The target is an Spx/MgsR family RNA polymerase-binding regulatory protein from Furfurilactobacillus: MVIIYTTPFNRPSREAVQWFKRHNVPFTEIRITQHDRLSVKTLKRLIAASEDGVDSILARRSRSLKSISGLDTMSLNNLLKMMSLDSHLIHFPLIFDDERNILVTHGQEELGVFISHKERIAEMQALLRSHG

The starting binder is a nanobody, numbered sequentially rather than by an antibody scheme: QVQLVESGGGLVQPGGSLRLSCAASGFTLSSHLMSWVRQAPGEGFEWVSSIARDGGTADGDSAKGRFTTSRDDAKNTLYLQMSNLQPEDTGVYYCATVTPGGGGLLFDSWGQGTQVTVSS

The two are predicted to dock like this:
Amino acid sequence: MVIIYTTPFNRPSREAVQWFKRHNVPFTEIRITQHDRLSVKTLKRLIAASEDGVDSILARRSRSLKSISGLDTMSLNNLLKMMSLDSHLIHFPLIFDDERNILVTHGQEELGVFISHKERIAEMQALLRSHG
Amino acid sequence: QVQLVESGGGLVQPGGSLRLSCAASGFTLSSHLMSWVRQAPGEGFEWVSSIARDGGTADGDSAKGRFTTSRDDAKNTLYLQMSNLQPEDTGVYYCATVTPGGGGLLFDSWGQGTQVTVSS
Repeated sequence: MVIIYTTPFNRPSREAVQWFKRHNVPFTEIRITQHDRLSVKTLKRLIAASEDGVDSILARRSRSLKSISGLDTMSLNNLLKMMSLDSHLIHFPLIFDDERNILVTHGQEELGVFISHKERIAEMQALLRSHG
Repeated sequence: QVQLVESGGGLVQPGGSLRLSCAASGFTLSSHLMSWVRQAPGEGFEWVSSIARDGGTADGDSAKGRFTTSRDDAKNTLYLQMSNLQPEDTGVYYCATVTPGGGGLLFDSWGQGTQVTVSS
């Protein structure tokens, strides 16, 4: 089952959903808003499926005028509390393949992995019917 | 010119209460994720509490539910209500804006902070 976490007014989110529809790849869309936030539990699961941990799901930063240095003292749990509090800290869309336990967070070029998954399922189903 | 000015710190006994203020100028507080952070003597910075743009709040684990961040939009001022203070809460408290970056979060602060000392 592929789950696409999206946010309103986000062009990359809309483009990802349209890509799955065009290729007839099954998915569930979960829209993240001020009322429907990503929980700390869900964020932990997405990080566990990611290649780069929390860096995979943190939003791209703007330039800072002045900063207190880093997060050396901030626990992962506290960081996830902040990300759950304010979805502007999160990169969208987040595309989670529950069956393969992987997270895709990059552009449309990487969505090709889902075409292969769909094609394999359809091929398996066709084989089962022919030998049935 | 963008400025954050912290105030309201002082010496309190264990179990006491204190209300910190952070007056902002040059920008609108409600347009940002705002946080309180603190630094104990000889230690790094620690996240205390935050308020999101929509008014939702979250506390760091060390706050143990004792601290509440609030915002007065008319005064463009952020507050930290602290209760049941303990010696480990001693430190300099800063308000900051928060942005993602560097494998985590960046806290931007321009003030000198306000000293909180909890001692018997």

The site combines hydrophobic target residues, including I68, M74, M82, L85 and L89, with charged ones such as R37, K81 and D86. The binder's CDR3 loop lies over much of the hydrophobic surface, beside framework W47, while its D54 and D61 form salt bridges with target R37 and K81. All structures and outcomes here are computed predictions, with no affinity measurements behind them. Each design mutates the best binder so far, called the template.

The first design changes G to S at position 104 and L to R at 106, both in CDR3, and is predicted to roughly match the template. Serine only grazes target L58, as glycine does, and arginine trades leucine's packing on target S67 for a hydrogen bond to it. Neither mutation is kept.

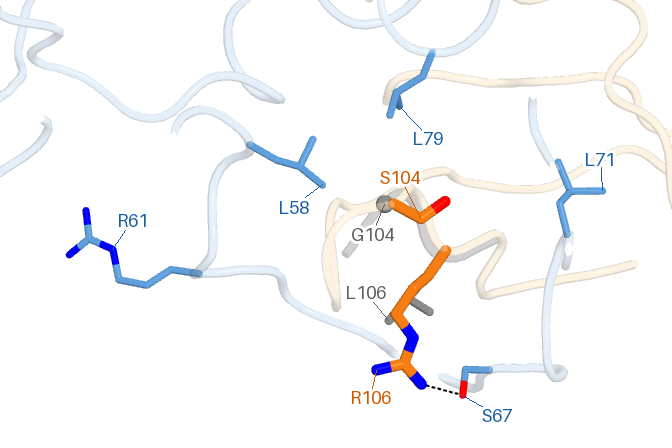
G to S at 104 and L to R at 106 near target L58 and S67, with old side chains gray, new ones orange and target residues blue. Here and below, any dashes link polar atoms that lie close in one sampled model; the text follows the consensus of the predictions, so the two can differ.

The binder bearing R to S at 53 and G to H at 56 in CDR2, with G to L at 104 and L to F at 105, is predicted to engage the target more tightly than the template. Binder H56 rests against target R37, which glycine only brushes, while S53 and L104 make no lasting contact. The pose shifts: F105 lies on target L65, K66, L71 and L79, whereas leucine meets M74, L79, M82 and L89. Binder L106 reaches target L65, though L33, V98 and P100 each lose a contact. The larger side chains at 56 and 105 may help, but no mutation is isolated. All four enter the template.

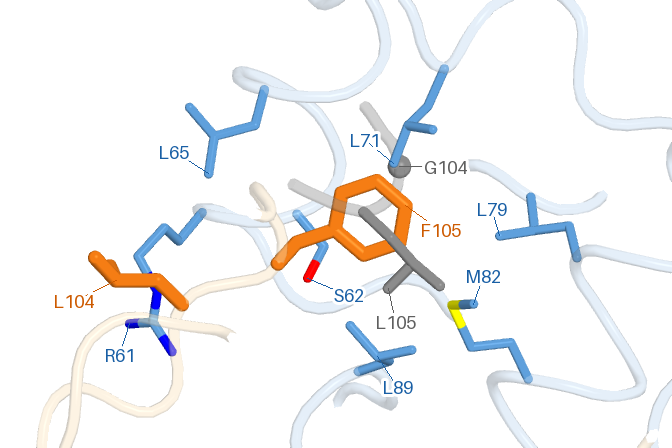
L to F at 105 and G to L at 104 near target L65, L71 and L79, with the old binder laid onto the new pose.

A variant with G to P at 102 and F to M at 105 is judged worse in predicted binding. The pose moves, proline loses glycine's faint touch on target R61, and methionine holds none of phenylalanine's contacts. Losing the ring or stiffening the loop could be responsible, and the template stays.

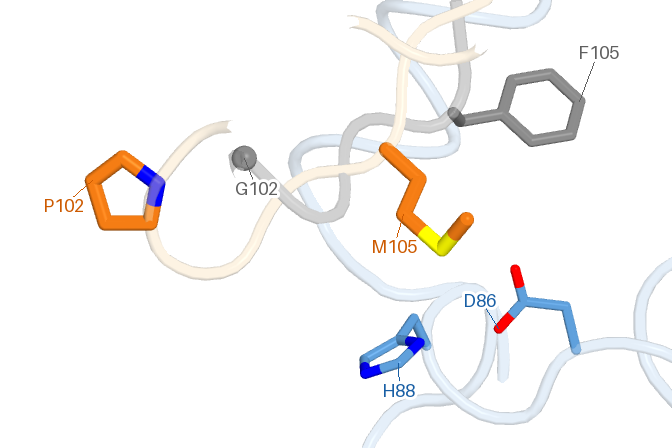
F to M at 105 and G to P at 102 near target D86 and H88, with the old binder laid onto the new pose.

With L to Q at 33, G to E at 102, F to M at 105 and F to Y at 107, computed affinity declines sharply. No reliable pose emerges, so new contacts cannot be read. In the template, CDR1's L33 lies against target L85 and D86, and F107 against L71, so making both more polar may weaken that packing.

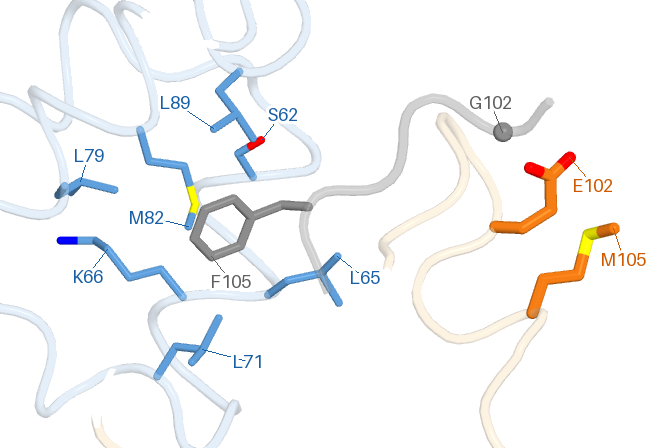
F to M at 105 and G to E at 102, laid onto the template's pose near target L65, L71 and L79.

The next design combines S to L at 35, A to V at 52, F to G at 105 and L to Y at 106, and is predicted to underperform the template by far. Its placement is uncertain. Glycine removes the ring at 105, while the other mutations add bulk near target M82, L85 and L65, respectively. Their effects cannot be separated.

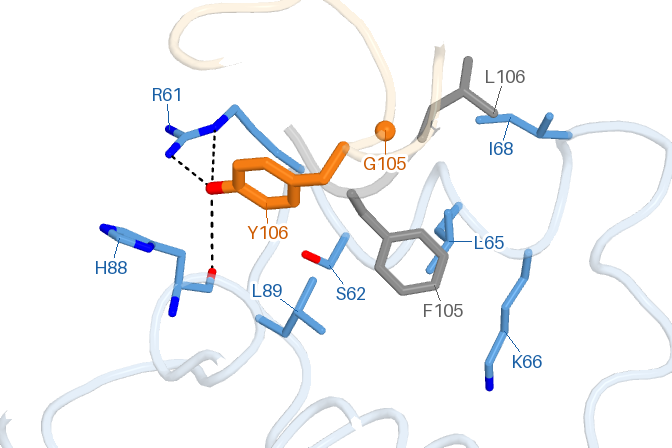
F to G at 105 and L to Y at 106 near target L65, K66 and L89.

The binder bearing S to F at 53 and D to F at 59 is expected to hold the target much less tightly, with no dependable pose. In the template, S53 has no stable partner and D59 forms a backbone hydrogen bond to target K81. Two large rings may disturb CDR2, and one also removes a negative charge near that lysine.

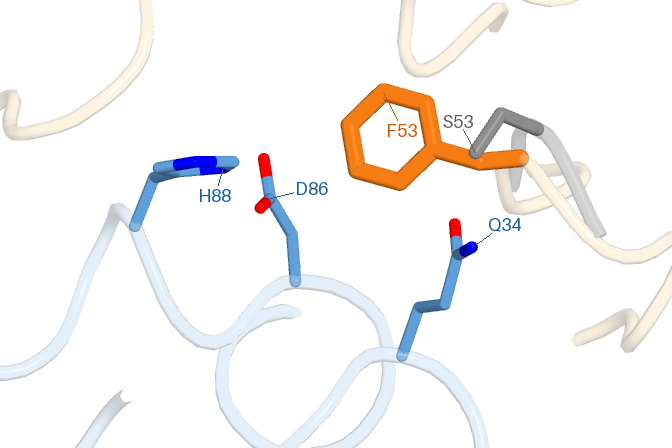
S to F at 53 near target Q34, D86 and H88.

Changing L to S at 33, S to T at 50, I to Q at 51 and L to G at 104 gives binding judged far worse in the model. No convincing complex forms. Of the four original residues, only L33 has firm target contacts, which serine may be too small to maintain. Glutamine at 51 could also unsettle the nanobody's own packing.

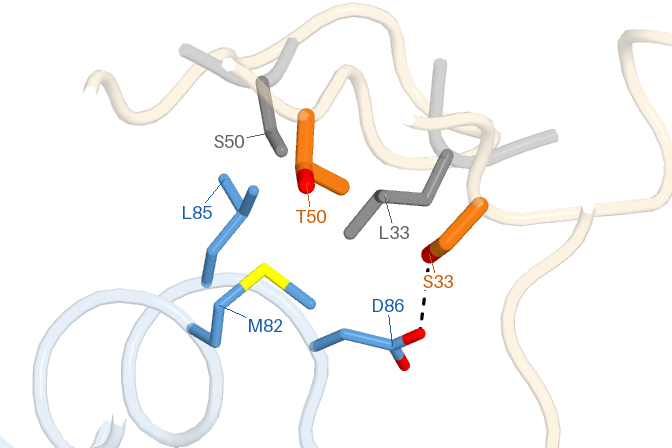
L to S at 33 and S to T at 50 near target M82, L85 and D86.

For S to N at 35 with L to F at 104, computed affinity falls below the template's. Asparagine, like serine, only skims target M82. Binder F104 gains contact with target R61, but its neighbor F105 loses K66, L71 and L79. The new contact appears to cost more than it brings.

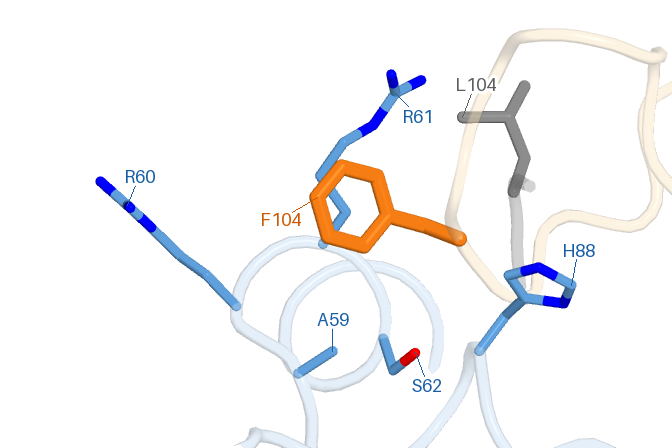
L to F at 104 near target R60, R61 and S62.

The set D to E at 54, G to R at 103, L to I at 104 and L to P at 106 is predicted to trail the template badly. The model cannot place it reliably. Glutamate keeps the charge that pairs with target R37 but changes its reach, and proline constrains the backbone where leucine meets target L65. Either might matter, while 103 and 104 have no steady contacts to lose.

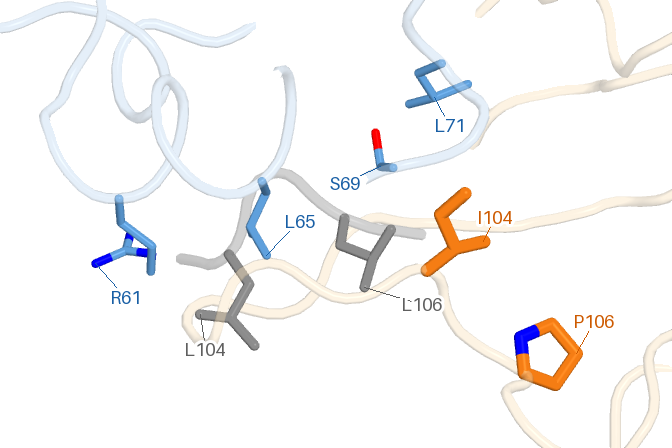
L to I at 104 and L to P at 106, laid onto the template's pose near target R61 and L65.

The binder bearing D to H at 54 and L to E at 104 is predicted to engage far less tightly. Histidine touches target Q34 and hydrogen-bonds to the L85 backbone, but the salt bridge with R37 is gone. In the shifted pose, binder E104 only brushes target S64, and F105 loses L65, K66 and L71. This suggests the salt bridge is valuable, although the CDR3 losses offer another explanation.

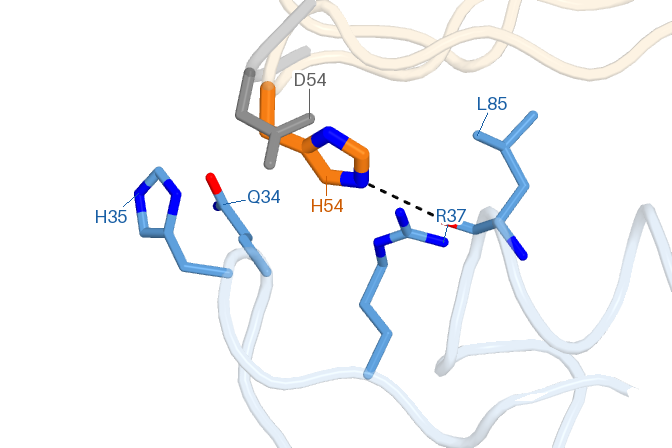
D to H at 54 near target Q34, R37 and L85.

A CDR2 variant with S to R at 50, I to L at 51, A to V at 52 and S to F at 53 is judged much worse in modelled binding. It finds no trustworthy pose. The template's small S50 and A52 sit beside target L85, so larger side chains may crowd that surface.

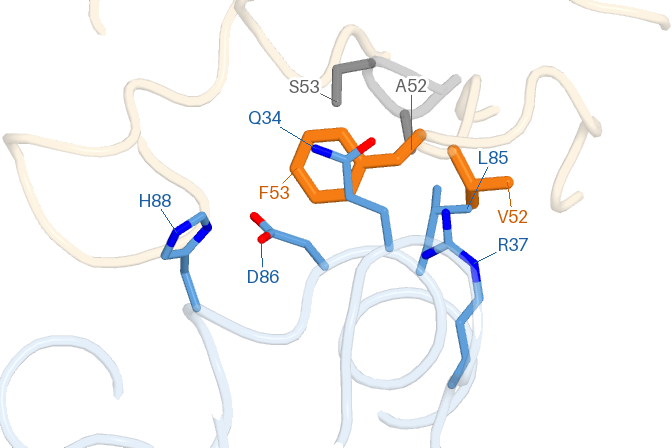
A to V at 52 and S to F at 53, laid onto the template's pose near target Q34 and L85.

With A to Y at 52, G to Y at 102, L to E at 104 and F to N at 105, computed affinity drops steeply and the pose is unresolved. Tyrosine needs far more room than alanine beside target L85, and asparagine is poorly suited to the leucines around F105. Both are plausible causes.

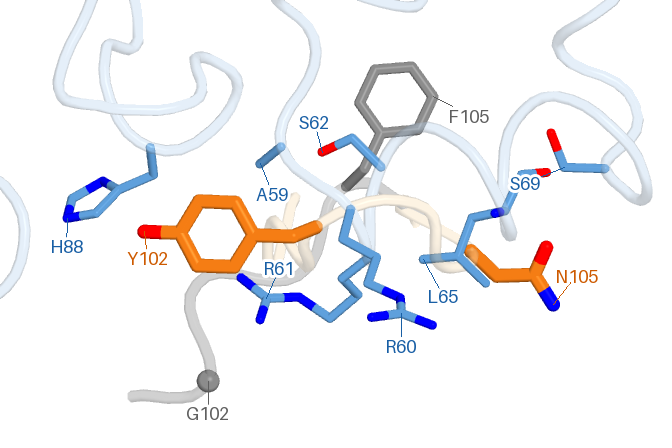
F to N at 105 and G to Y at 102, laid onto the template's pose near target R61 and L65.

The design carrying S to Y at 53, D to S at 59, L to I at 106 and F to Y at 107 is predicted to fall well short of the template. Again no pose is dependable. It removes the charge near target K81 and alters the side chains resting on target L65 and L71, but no single cause stands out.

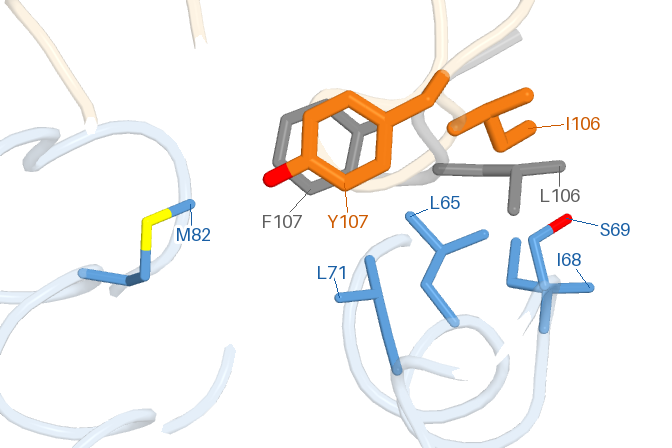
L to I at 106 and F to Y at 107 near target L65, I68 and L71.

The binder bearing H to D at 56 and F to E at 105 is expected to bind less tightly than the template. Aspartate keeps contact with target R37, adds a salt bridge to it and reaches L85, and framework F45 gains target L71. However, binder E105 only skims R61, S67 and S69, and L106 loses L65. A charge in place of the ring probably outweighs the gains.

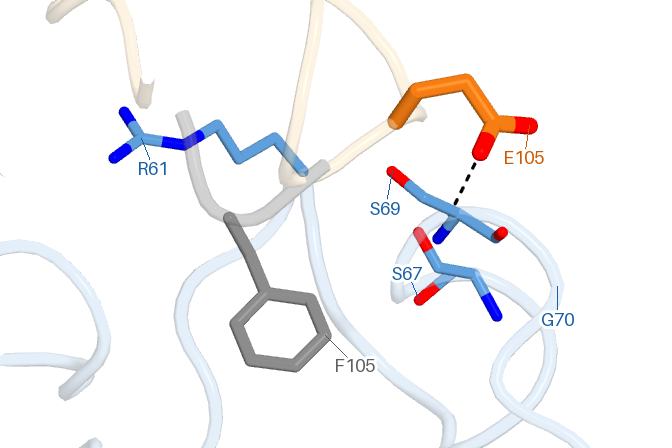
F to E at 105 near target R61, S67 and S69, with the old binder laid onto the new pose.

For S to P at 50, G to S at 103, F to Y at 105 and F to L at 107, predicted binding is judged far worse. Without a reliable pose, the contacts cannot explain it. Proline may distort the strand at 50, and both phenylalanines that meet target L71 are replaced at once.

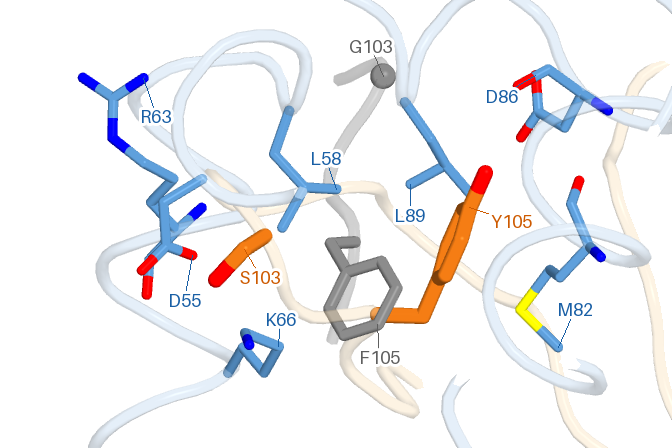
F to Y at 105 and G to S at 103, laid onto the template's pose near target K66, M82 and L89.

With L to I at 33 and L to Y at 106, computed affinity improves over the template's. Isoleucine keeps target D86 but loses L85. Tyrosine retains leucine's contact with target L65, adds M82 and L89, and hydrogen-bonds to D86. Meanwhile binder F105 gives up L65, K66 and L71 and now rests on I68. Tyrosine's ring and hydroxyl suit a hydrophobic patch with an acidic edge, which probably explains the gain. It is not tested alone, though, and its earlier appearance alongside G105 fares badly. Both mutations join the template.

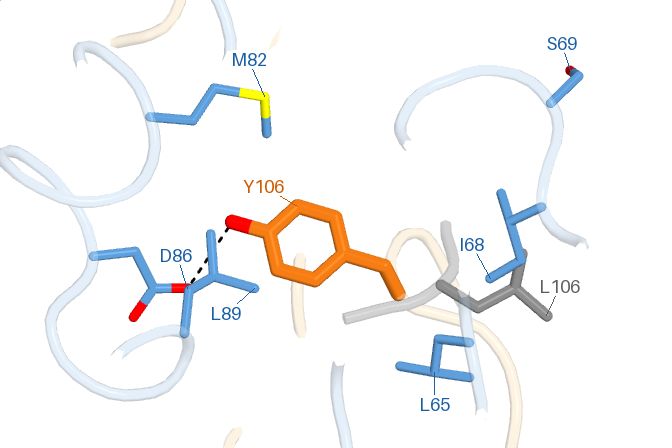
L to Y at 106 near target L65, M82, D86 and L89.

The pair A to F at 58 and F to L at 105 is predicted to underperform this template severely. Binder F58 keeps alanine's contact with target L85 and adds R37 and S84, and D61 gains a hydrogen bond to S75. Yet binder A52, S53 and H56 lose target L85, Q34 and R37, respectively, and leucine at 105 does not hold I68. The ring at 58 may push its CDR2 neighbors away.

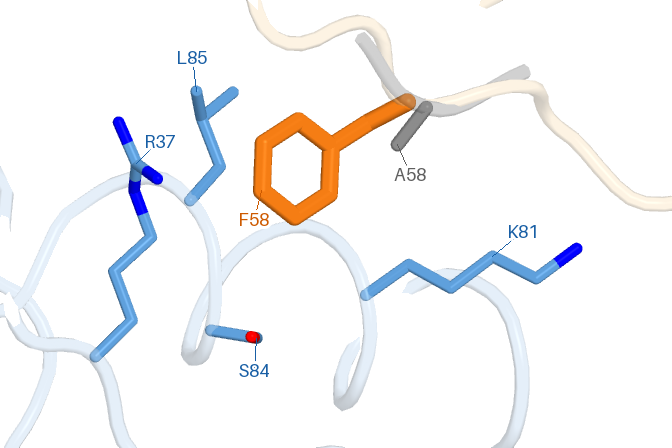
A to F at 58 near target R37, S84 and L85.

The best design overall therefore carries I33, S53, H56, L104, F105 and Y106. It is predicted to bind far better than the start, with moderate confidence in its interface: QVQLVESGGGLVQPGGSLRLSCAASGFTLSSHIMSWVRQAPGEGFEWVSSIASDGHTADGDSAKGRFTTSRDDAKNTLYLQMSNLQPEDTGVYYCATVTPGGGLFYFDSWGQGTQVTVSS

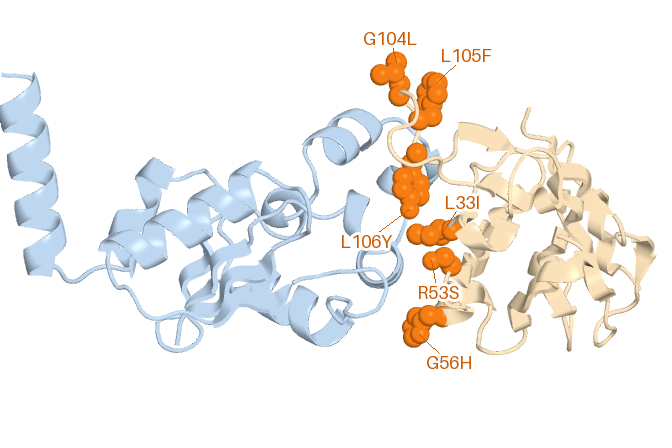
The final complex, with the target pale blue, the binder pale orange and side chains that differ from the start as orange spheres.

Against this target, the predictions favor aromatic CDR3 side chains on the hydrophobic surface: Y106 across target L65, M82 and L89 with a hydrogen bond to D86, and F105 on I68. They favor an aliphatic residue at binder position 33, and a compact CDR2 with alanines at 52 and 58 against target L85, S53 bonding to Q34, and D54 and H56 meeting R37. Binder W47 on target M74 and M82, and D61 paired with K81, persist from start to finish but are never varied. D59 likewise keeps its backbone bond to K81.

The predictions disfavor bulk at 52, 53 and 58, replacing D54, D59 or F105, and new prolines in the binding loops, although all this evidence comes from combined mutations. They also caution against adding a contact that displaces those of its neighbors.